The target was the ribosomal silencing factor RsfS from an unclassified member of the Planctomycetota: MEAKTLAATLARWCQDKKAEEVAVYRVAERLGVADYFVLVTGLNRNHVRALENELHVRAKALGERHQPLEGQELHWWVVMDFSDVVVHLLQPEARAYYDLDRLYHECPRLDWESLPSADDLHAAEA

The starting binder was a 66-residue miniprotein: NEEEIRELMREIGGALMIIVYLKLLLRRMKKKGASPEEIEETEEALEIAKEYKKTLLEELEEAEKQ

Predicted complex (target, then binder):
Amino acid sequence: MEAKTLAATLARWCQDKKAEEVAVYRVAERLGVADYFVLVTGLNRNHVRALENELHVRAKALGERHQPLEGQELHWWVVMDFSDVVVHLLQPEARAYYDLDRLYHECPRLDWESLPSADDLHAAEA
Amino acid sequence: NEEEIRELMREIGGALMIIVYLKLLLRRMKKKGASPEEIEETEEALEIAKEYKKTLLEELEEAEKQ
Repeated sequence: MEAKTLAATLARWCQDKKAEEVAVYRVAERLGVADYFVLVTGLNRNHVRALENELHVRAKALGERHQPLEGQELHWWVVMDFSDVVVHLLQPEARAYYDLDRLYHECPRLDWESLPSADDLHAAEA
Repeated sequence: NEEEIRELMREIGGALMIIVYLKLLLRRMKKKGASPEEIEETEEALEIAKEYKKTLLEELEEAEKQ
């Protein structure tokens, strides 16, 4: 799947699962080994776990694989590395403390809400 | 206590940030053909960061038992 479409799809699945502060940063020019970071806030430990499971199950169904997860011990901050797209699931205090939004504030933002997801594209082909 | 637990959680997240950075750096180094020595040094740093996170997790588990 194209990286832009994957990033928009993951962001939409998080929003549908009631994640907050969903943001997609284009990091390709800055990092050179990943194209997009998807940052989302899960409200508590159980919500972060639910988001992680949702993304894992649905991405796998589309043939999208991630590296072994980082952060599953606490679900304080979970990193799901799909190679070209990296998802950061953070509890509110973690997101405020590590402040990745500030670190990447100069990167272009992807307007993922205006883009078709993989689900939208498959429905259009039907 | 609660403050000790919260501080450990922050430190664990700090270790996770280092681990993610080193994994991305290793990916770039392998893609660009860095020397085996440079890759090994970075892999060693990654292992040190993973061991540090493991130690912090053990400290957190101990603090939660109090």

The site on RsfS combined an aromatic patch (W76, W77, Y97 and Y98), aliphatic side chains (V33, L74 and V79) and scattered acids (E70, E73, D81 and E93). The binder laid its first helix across this surface, while its second helix met the target loop carrying E70, E73 and L74. All structures here were computed, and every outcome reflects a predicted assessment of the interface rather than a measured affinity.

## Trial 1: R10Y

R10Y gave a predicted gain. The arginine had formed a salt bridge with target E93, rested against Y97 and made a backbone hydrogen bond to Y98. Tyrosine gave up the salt bridge, kept the other contacts and reached W76 as well. A ring among the target's aromatics was probably worth more than the ion pair. This design became the incumbent, the best so far and the base for further mutations.

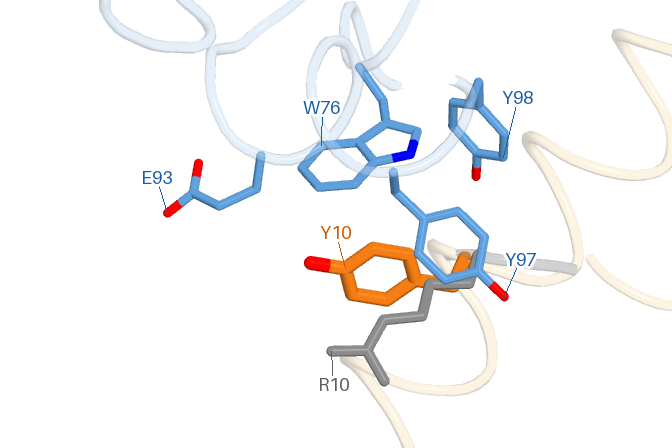
R10Y with target W76, E93, Y97 and Y98; in the close-ups the old side chain is gray, the new one orange and the target's residues blue. The close-ups each come from a single predicted structure, whose polar contacts are dashed; the description keeps to bonds found in a majority of the models.

## Trial 2: Y10I

With Y10I, computed binding went down. Isoleucine retained the contacts with target Y97 and Y98 but fell short of W76, and a new salt bridge from binder R6 to E93 did not compensate. Hydrophobicity alone seemed insufficient without the ring's reach, so Y10 stayed.

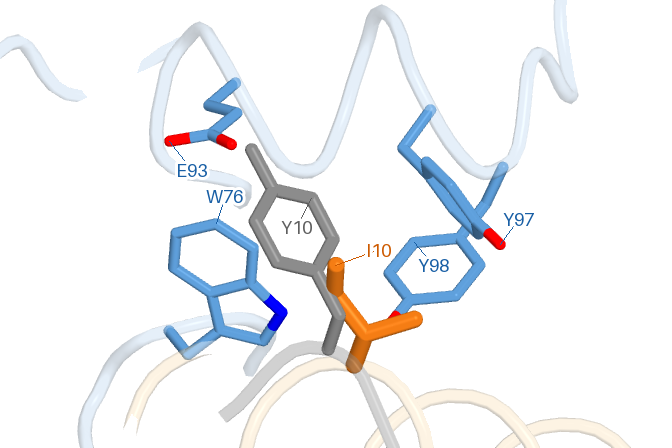
Y10I with target W76, E93, Y97 and Y98.

## Trial 3: I12M, M17L, R28Y

Together, I12M, M17L and R28Y ranked worse. M12 still lay against target L74, but L17 kept W77 without Y98, and Y28 kept V33 without the arginine's hydrogen bond to the backbone of target L31. Binder L57 also slipped off L74. The cost could not be assigned to any one mutation.

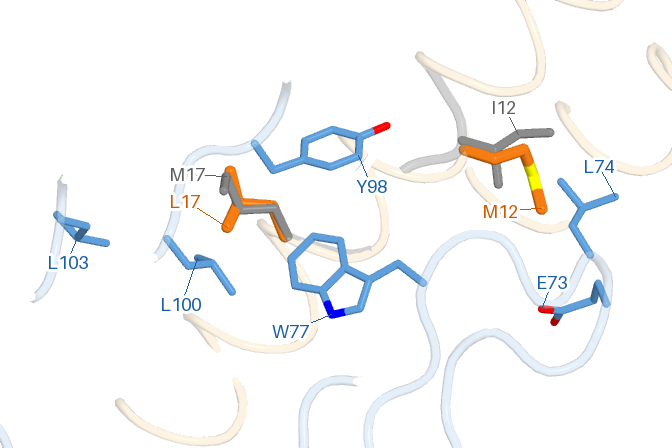
M17L and I12M with target E73, L74, W77, Y98, L100 and L103.

## Trial 4: L24R

L24R left the ranking about level. The leucine had only grazed target L31, V33 and F37, whereas arginine formed a salt bridge with D81 and hydrogen bonds to the backbone of V33 and S83. Meanwhile, binder R27 lost its own contacts with V33 and S83. The new arginine may simply have taken over part of its neighbour's job, and it was not kept.

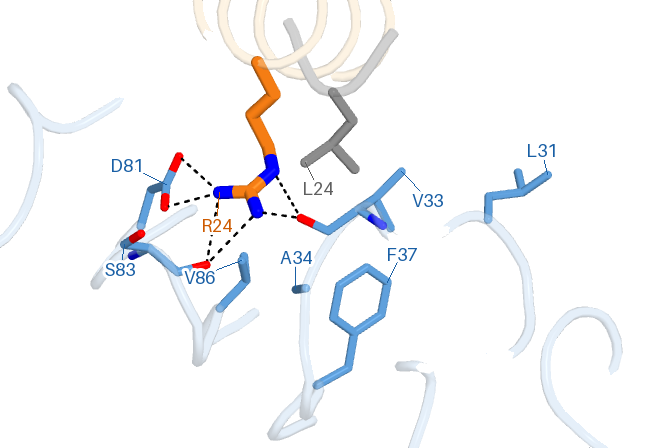
L24R with target L31, V33, A34, F37, D81, S83 and V86.

## Trial 5: M9Y, Y21M, R28K

The combination of M9Y, Y21M and R28K ranked better. M9 had touched only target W76; tyrosine added L74 and a backbone hydrogen bond to W76. Position 21 had no lasting contact before or after, and K28 stayed against V33 while losing the hydrogen bond to the backbone of target L31. The broader fit of Y9 was a plausible explanation, though it was not tested alone. All three mutations passed into the new incumbent.

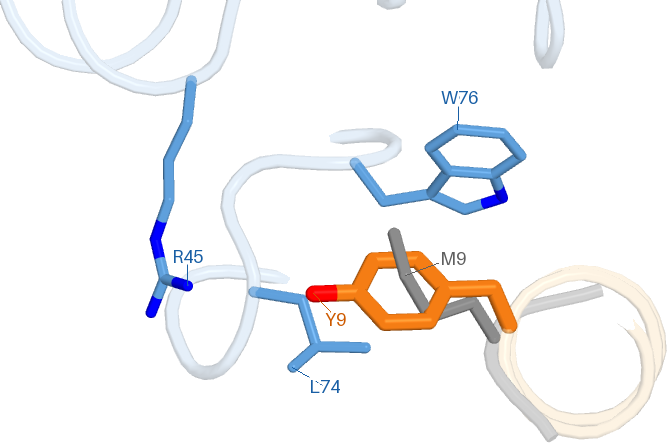
M9Y with target R45, L74 and W76.

## Trial 6: A15V, M17Y, K31R

A15V, M17Y and K31R made little difference to computed binding. Position 15 remained out of contact. Y17 kept target W77, exchanged Y98 for L100 and hydrogen-bonded to Y104, while binder R31 lost the lysine's hydrogen bond to the G32 backbone and merely brushed the surface. Gains and losses may have cancelled, and the incumbent stood.

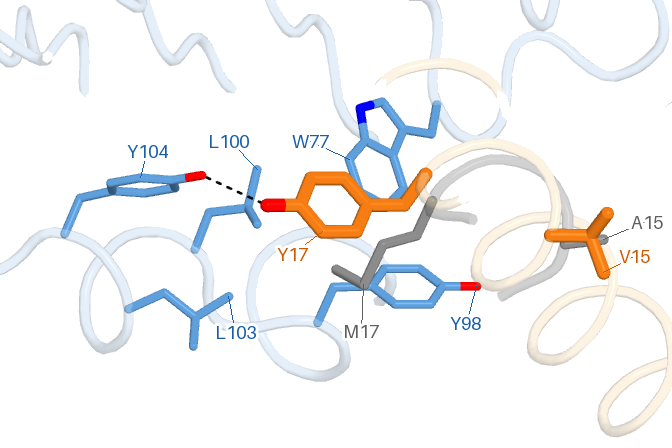
M17Y and A15V with target W77, Y98, L100, L103 and Y104.

## Trial 7: Y10E, M17R, K28S

A predicted loss followed Y10E, M17R and K28S. Glutamate at 10 lost target W76 and brought a negative charge near E93, and serine at 28 scarcely reached V33. R17 preserved the contacts with W77 and Y98 and added a hydrogen bond to the Y98 backbone. Losing the ring at 10 echoed trial 2, although the other mutations may have contributed.

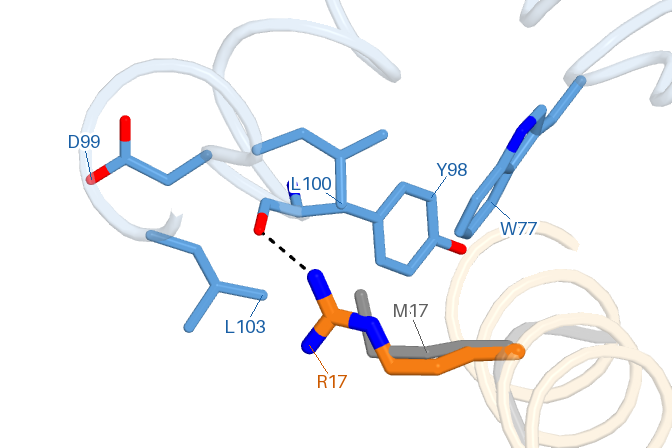
M17R with target W77, Y98, D99, L100 and L103.

## Trial 8: K31R, E47A, K65A

The design carrying K31R, E47A and K65A ranked about the same and was set aside. Binder R31 traded a hydrogen bond to the backbone of target G32 for contact with V33, apparently an even exchange. Positions 47 and 65, on the second helix, did not engage the target in either form.

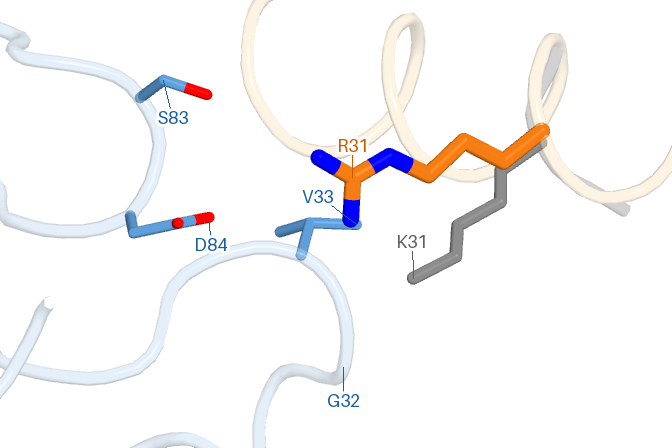
K31R with target G32, V33, S83 and D84.

## Trial 9: L16P, K28L, L57M

Computed binding fell sharply with L16P, K28L and L57M. P16 lost target W77, lying instead against E70, G71 and V79; L28 hardly met V33; and M57 lost L74. Binder Y9 and R27 also lost their hydrogen bonds to W76 and S83. Proline lacks the amide hydrogen that a helix needs and may have disturbed the main binding helix, but its effect was not isolated.

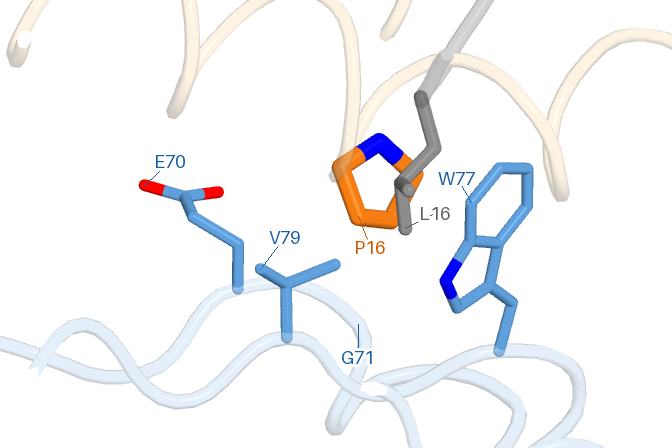
L16P with target E70, G71, W77 and V79.

## Trial 10: M29Q

M29Q was essentially neutral in the ranking. Neither methionine nor glutamine held a contact with the target, so the added polarity presumably had nothing to act on at the interface. M29 was retained.

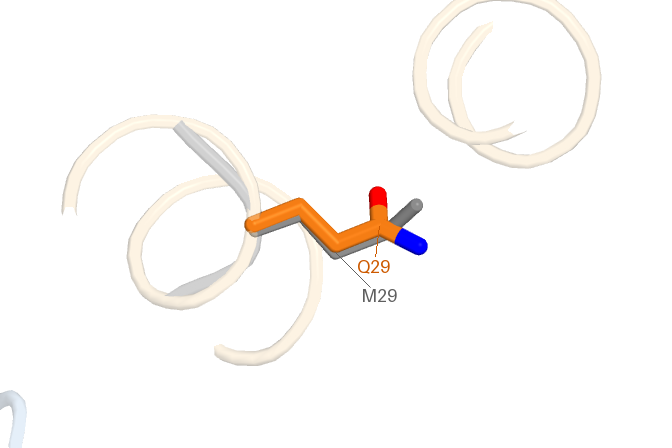
M29Q, with no target residue near enough to be drawn.

## Trial 11: M17Y

On its own, M17Y brought neither a clear predicted gain nor a loss. As in trial 6, tyrosine kept target W77 and swapped Y98 for L100, this time without the hydrogen bond to Y104. The position seemed to accept either large side chain, and contact with Y98 appeared replaceable. Methionine stayed.

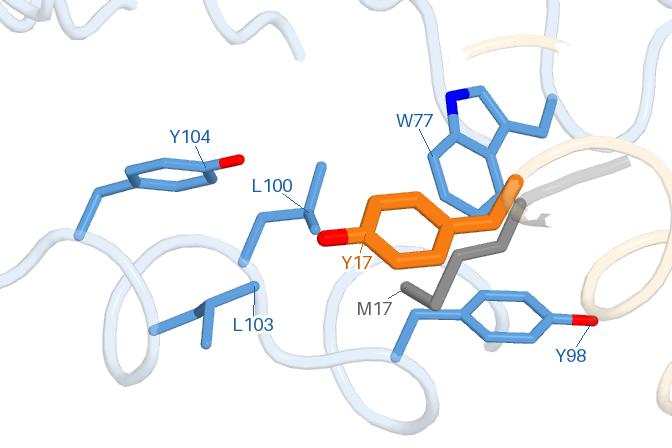
M17Y with target W77, Y98, L100, L103 and Y104.

## Trial 12: Y9F, M17S, R27Q

Y9F, M17S and R27Q ranked far worse. F9 still covered target L74 and W76 but lacked the backbone hydrogen bond, and the small S17 reached only W77. Q27 kept V33 while losing both the salt bridge to D81 and the hydrogen bond to the S83 backbone. The interface had thinned at both ends and in the middle, and any of these losses could have mattered.

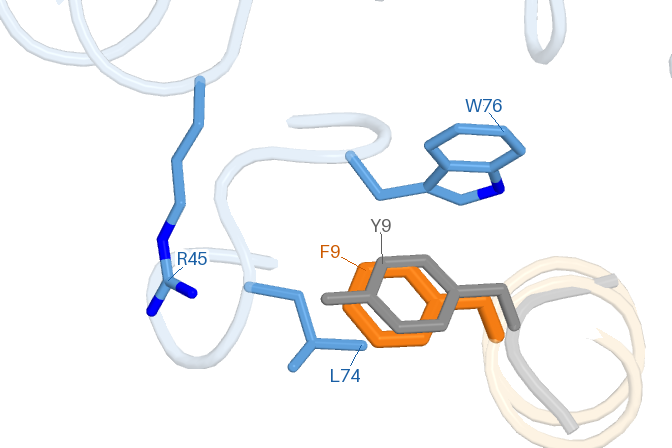
Y9F with target R45, L74 and W76.

## Trial 13: R6K, L16T, K31T

R6K, L16T and K31T lowered computed binding. K6 gained a salt bridge to target E93, but T16 lost W77 and T31 no longer reached G32. As in trial 2, pairing with E93 did not offset losses elsewhere. Threonine is shorter and more polar than leucine, so poorer coverage of W77 was one possible cause.

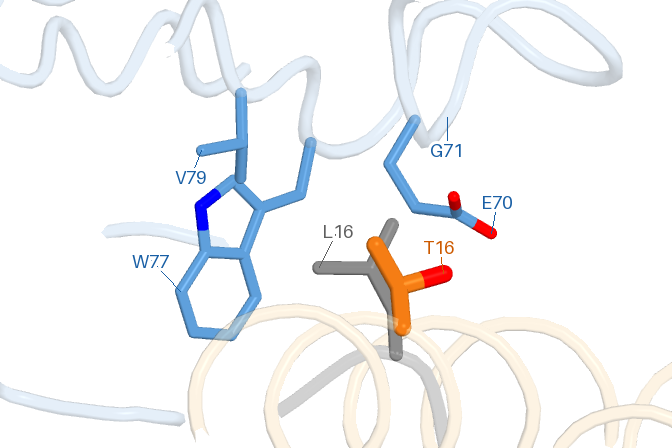
L16T with target E70, G71, W77 and V79.

## Trial 14: R27W

R27W produced a large predicted loss. Arginine had rested against target V33, paired with D81 and donated a hydrogen bond to the backbone of S83; tryptophan merely leaned on S83. The hydrogen bonds from binder Y9 and K31 disappeared too. This single mutation suggested that the pocket needed a long, positively charged donor, for which aromatic bulk was no substitute.

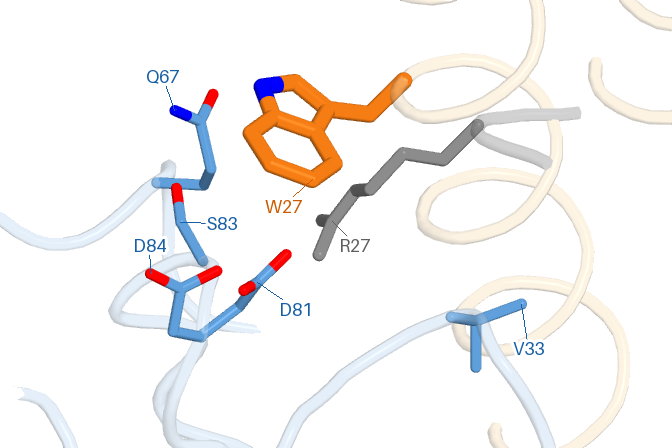
R27W with target V33, Q67, D81, S83 and D84.

## Trial 15: I48E

The ranking hardly moved with I48E. This position on the second helix made no persistent contact with the target as either isoleucine or glutamate, which probably explained why a new charge was tolerated. The incumbent was unchanged.

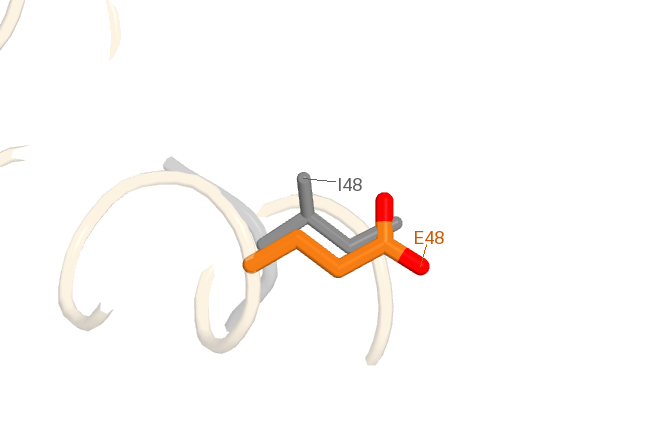
I48E, with no target residue within drawing range.

## Trial 16: G13A, L16I, K53F

G13A, L16I and K53F sent computed binding steeply down. The complex could not be modelled reliably, so only the old contacts offered clues. G13 had made a backbone hydrogen bond to target Y98, L16 had lain against E70 and W77, and K53 had formed salt bridges with E70 and E73. A methyl group might have crowded the close approach at 13, branching might have spoiled the fit at 16, and phenylalanine could not pair with acids. These possibilities could not be separated.

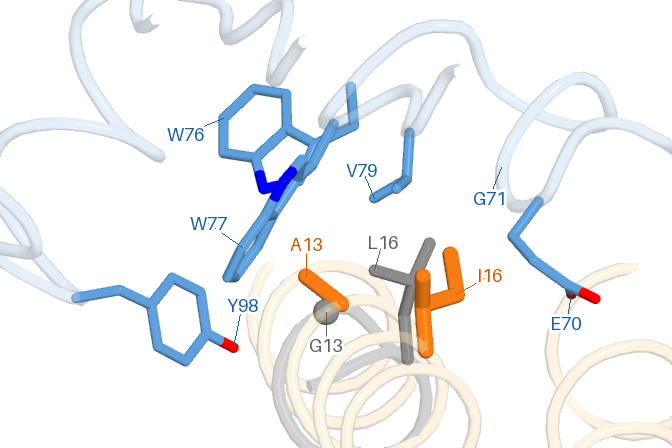
L16I and G13A with target E70, G71, W76, W77, V79 and Y98.

## Trial 17: Y10V, I19Y, L57H

The set of Y10V, I19Y and L57H ranked much worse. Valine, like isoleucine and glutamate before it, failed to reach target W76, and binder Y9 lost its hydrogen bond there. Y19 made fuller contact with E70, while H57 kept E73 and L74. The result fitted a preference for a ring at 10, without showing how much of the drop arose there.

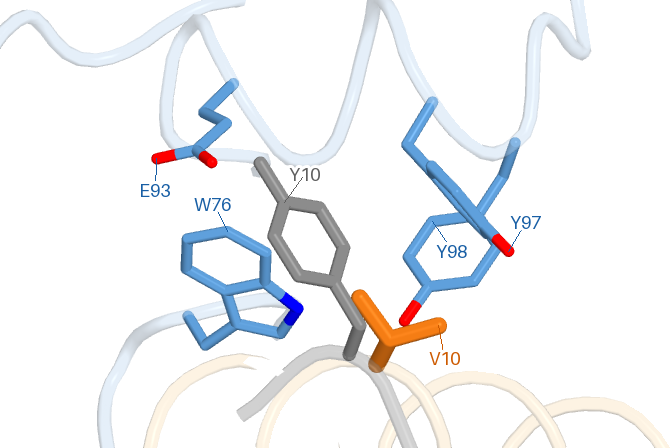
Y10V with target W76, E93, Y97 and Y98.

## Trial 18: M17I, K23N, L24M

M17I, K23N and L24M led to a severe predicted loss. I17 kept only target W77, and the short, neutral N23 gave up the salt bridge to E70. Binder L24, which in this incumbent sat against V33 and F37, became a methionine touching V33 and V86. The broken ion pair was a reasonable suspect, but all three mutations had altered contacts.

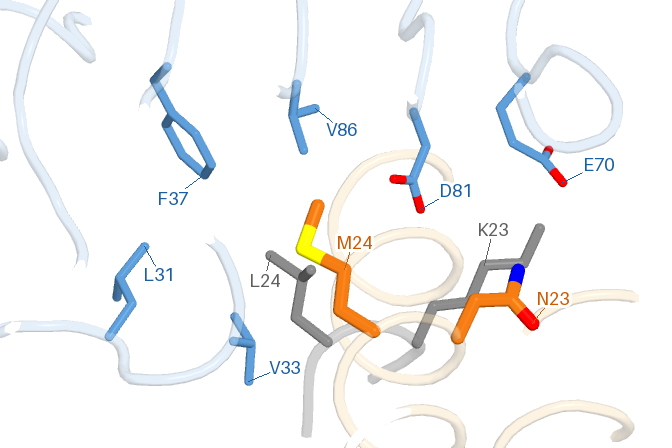
L24M and K23N with target L31, V33, F37, E70, D81 and V86.

## Trial 19: L16K

L16K ranked far below the incumbent. Leucine had fitted against target E70 and W77; lysine lay against G71 and hydrogen-bonded to the W77 backbone, forming no salt bridge despite the nearby acids. Binder Y9 and K31 lost their hydrogen bonds as well. Burying a charge in place of a snug nonpolar contact probably accounted for the drop.

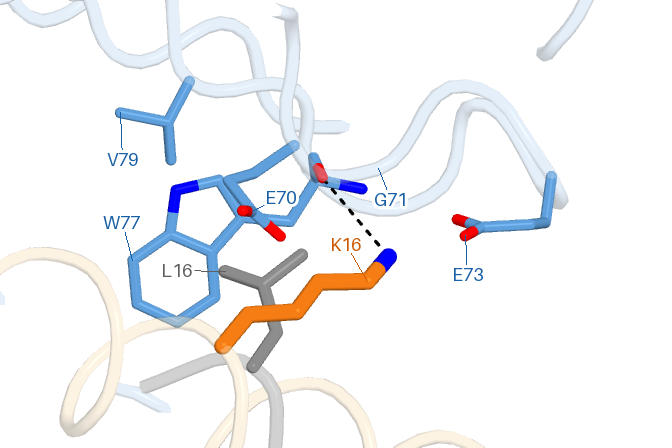
L16K with target E70, G71, E73, W77 and V79.

## What the target wants

The best design was the one from trial 5, carrying M9Y, R10Y, Y21M and R28K. It ranked far better than the start, and its interface was predicted with confidence.

Its sequence was: NEEEIRELYYEIGGALMIIVMLKLLLRKMKKKGASPEEIEETEEALEIAKEYKKTLLEELEEAEKQ

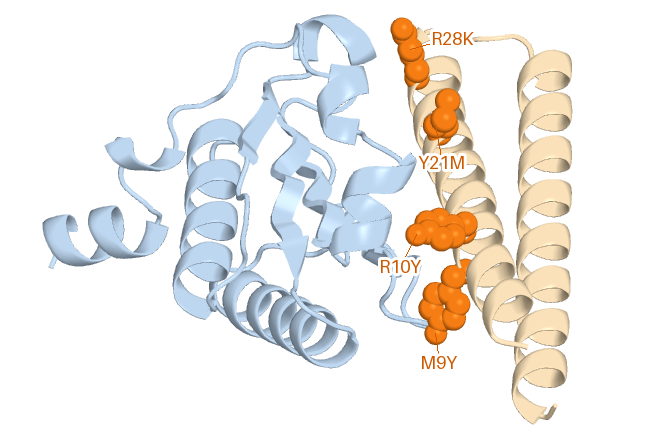
The whole final complex, with the target pale blue, the binder pale orange and the side chains that differ from the start as orange spheres.

The predictions favored a mostly nonpolar helical face flanked by basic side chains. The clearest single-mutation evidence supported tyrosine at binder position 10, spanning target W76 and Y97; leucine at 16, against E70 and W77; and arginine at 27, meeting D81 and the S83 backbone. Combined mutations gave less direct support to tyrosine at 9, glycine at 13, and lysines at 23 and 53 facing target E70 and E73. Position 17 accepted methionine or tyrosine, and binder I12, V20, L57 and L60 completed the nonpolar contact with target L74 and V79.

The predictions argued against shorter, nonaromatic residues at 10, a charge at 16 and aromatic bulk at 27; every design that replaced L16 or R27 ranked worse. They offered little reward for extra salt bridges to target E93 or D81, or for changing binder positions 29 and 48, which lay outside the interface.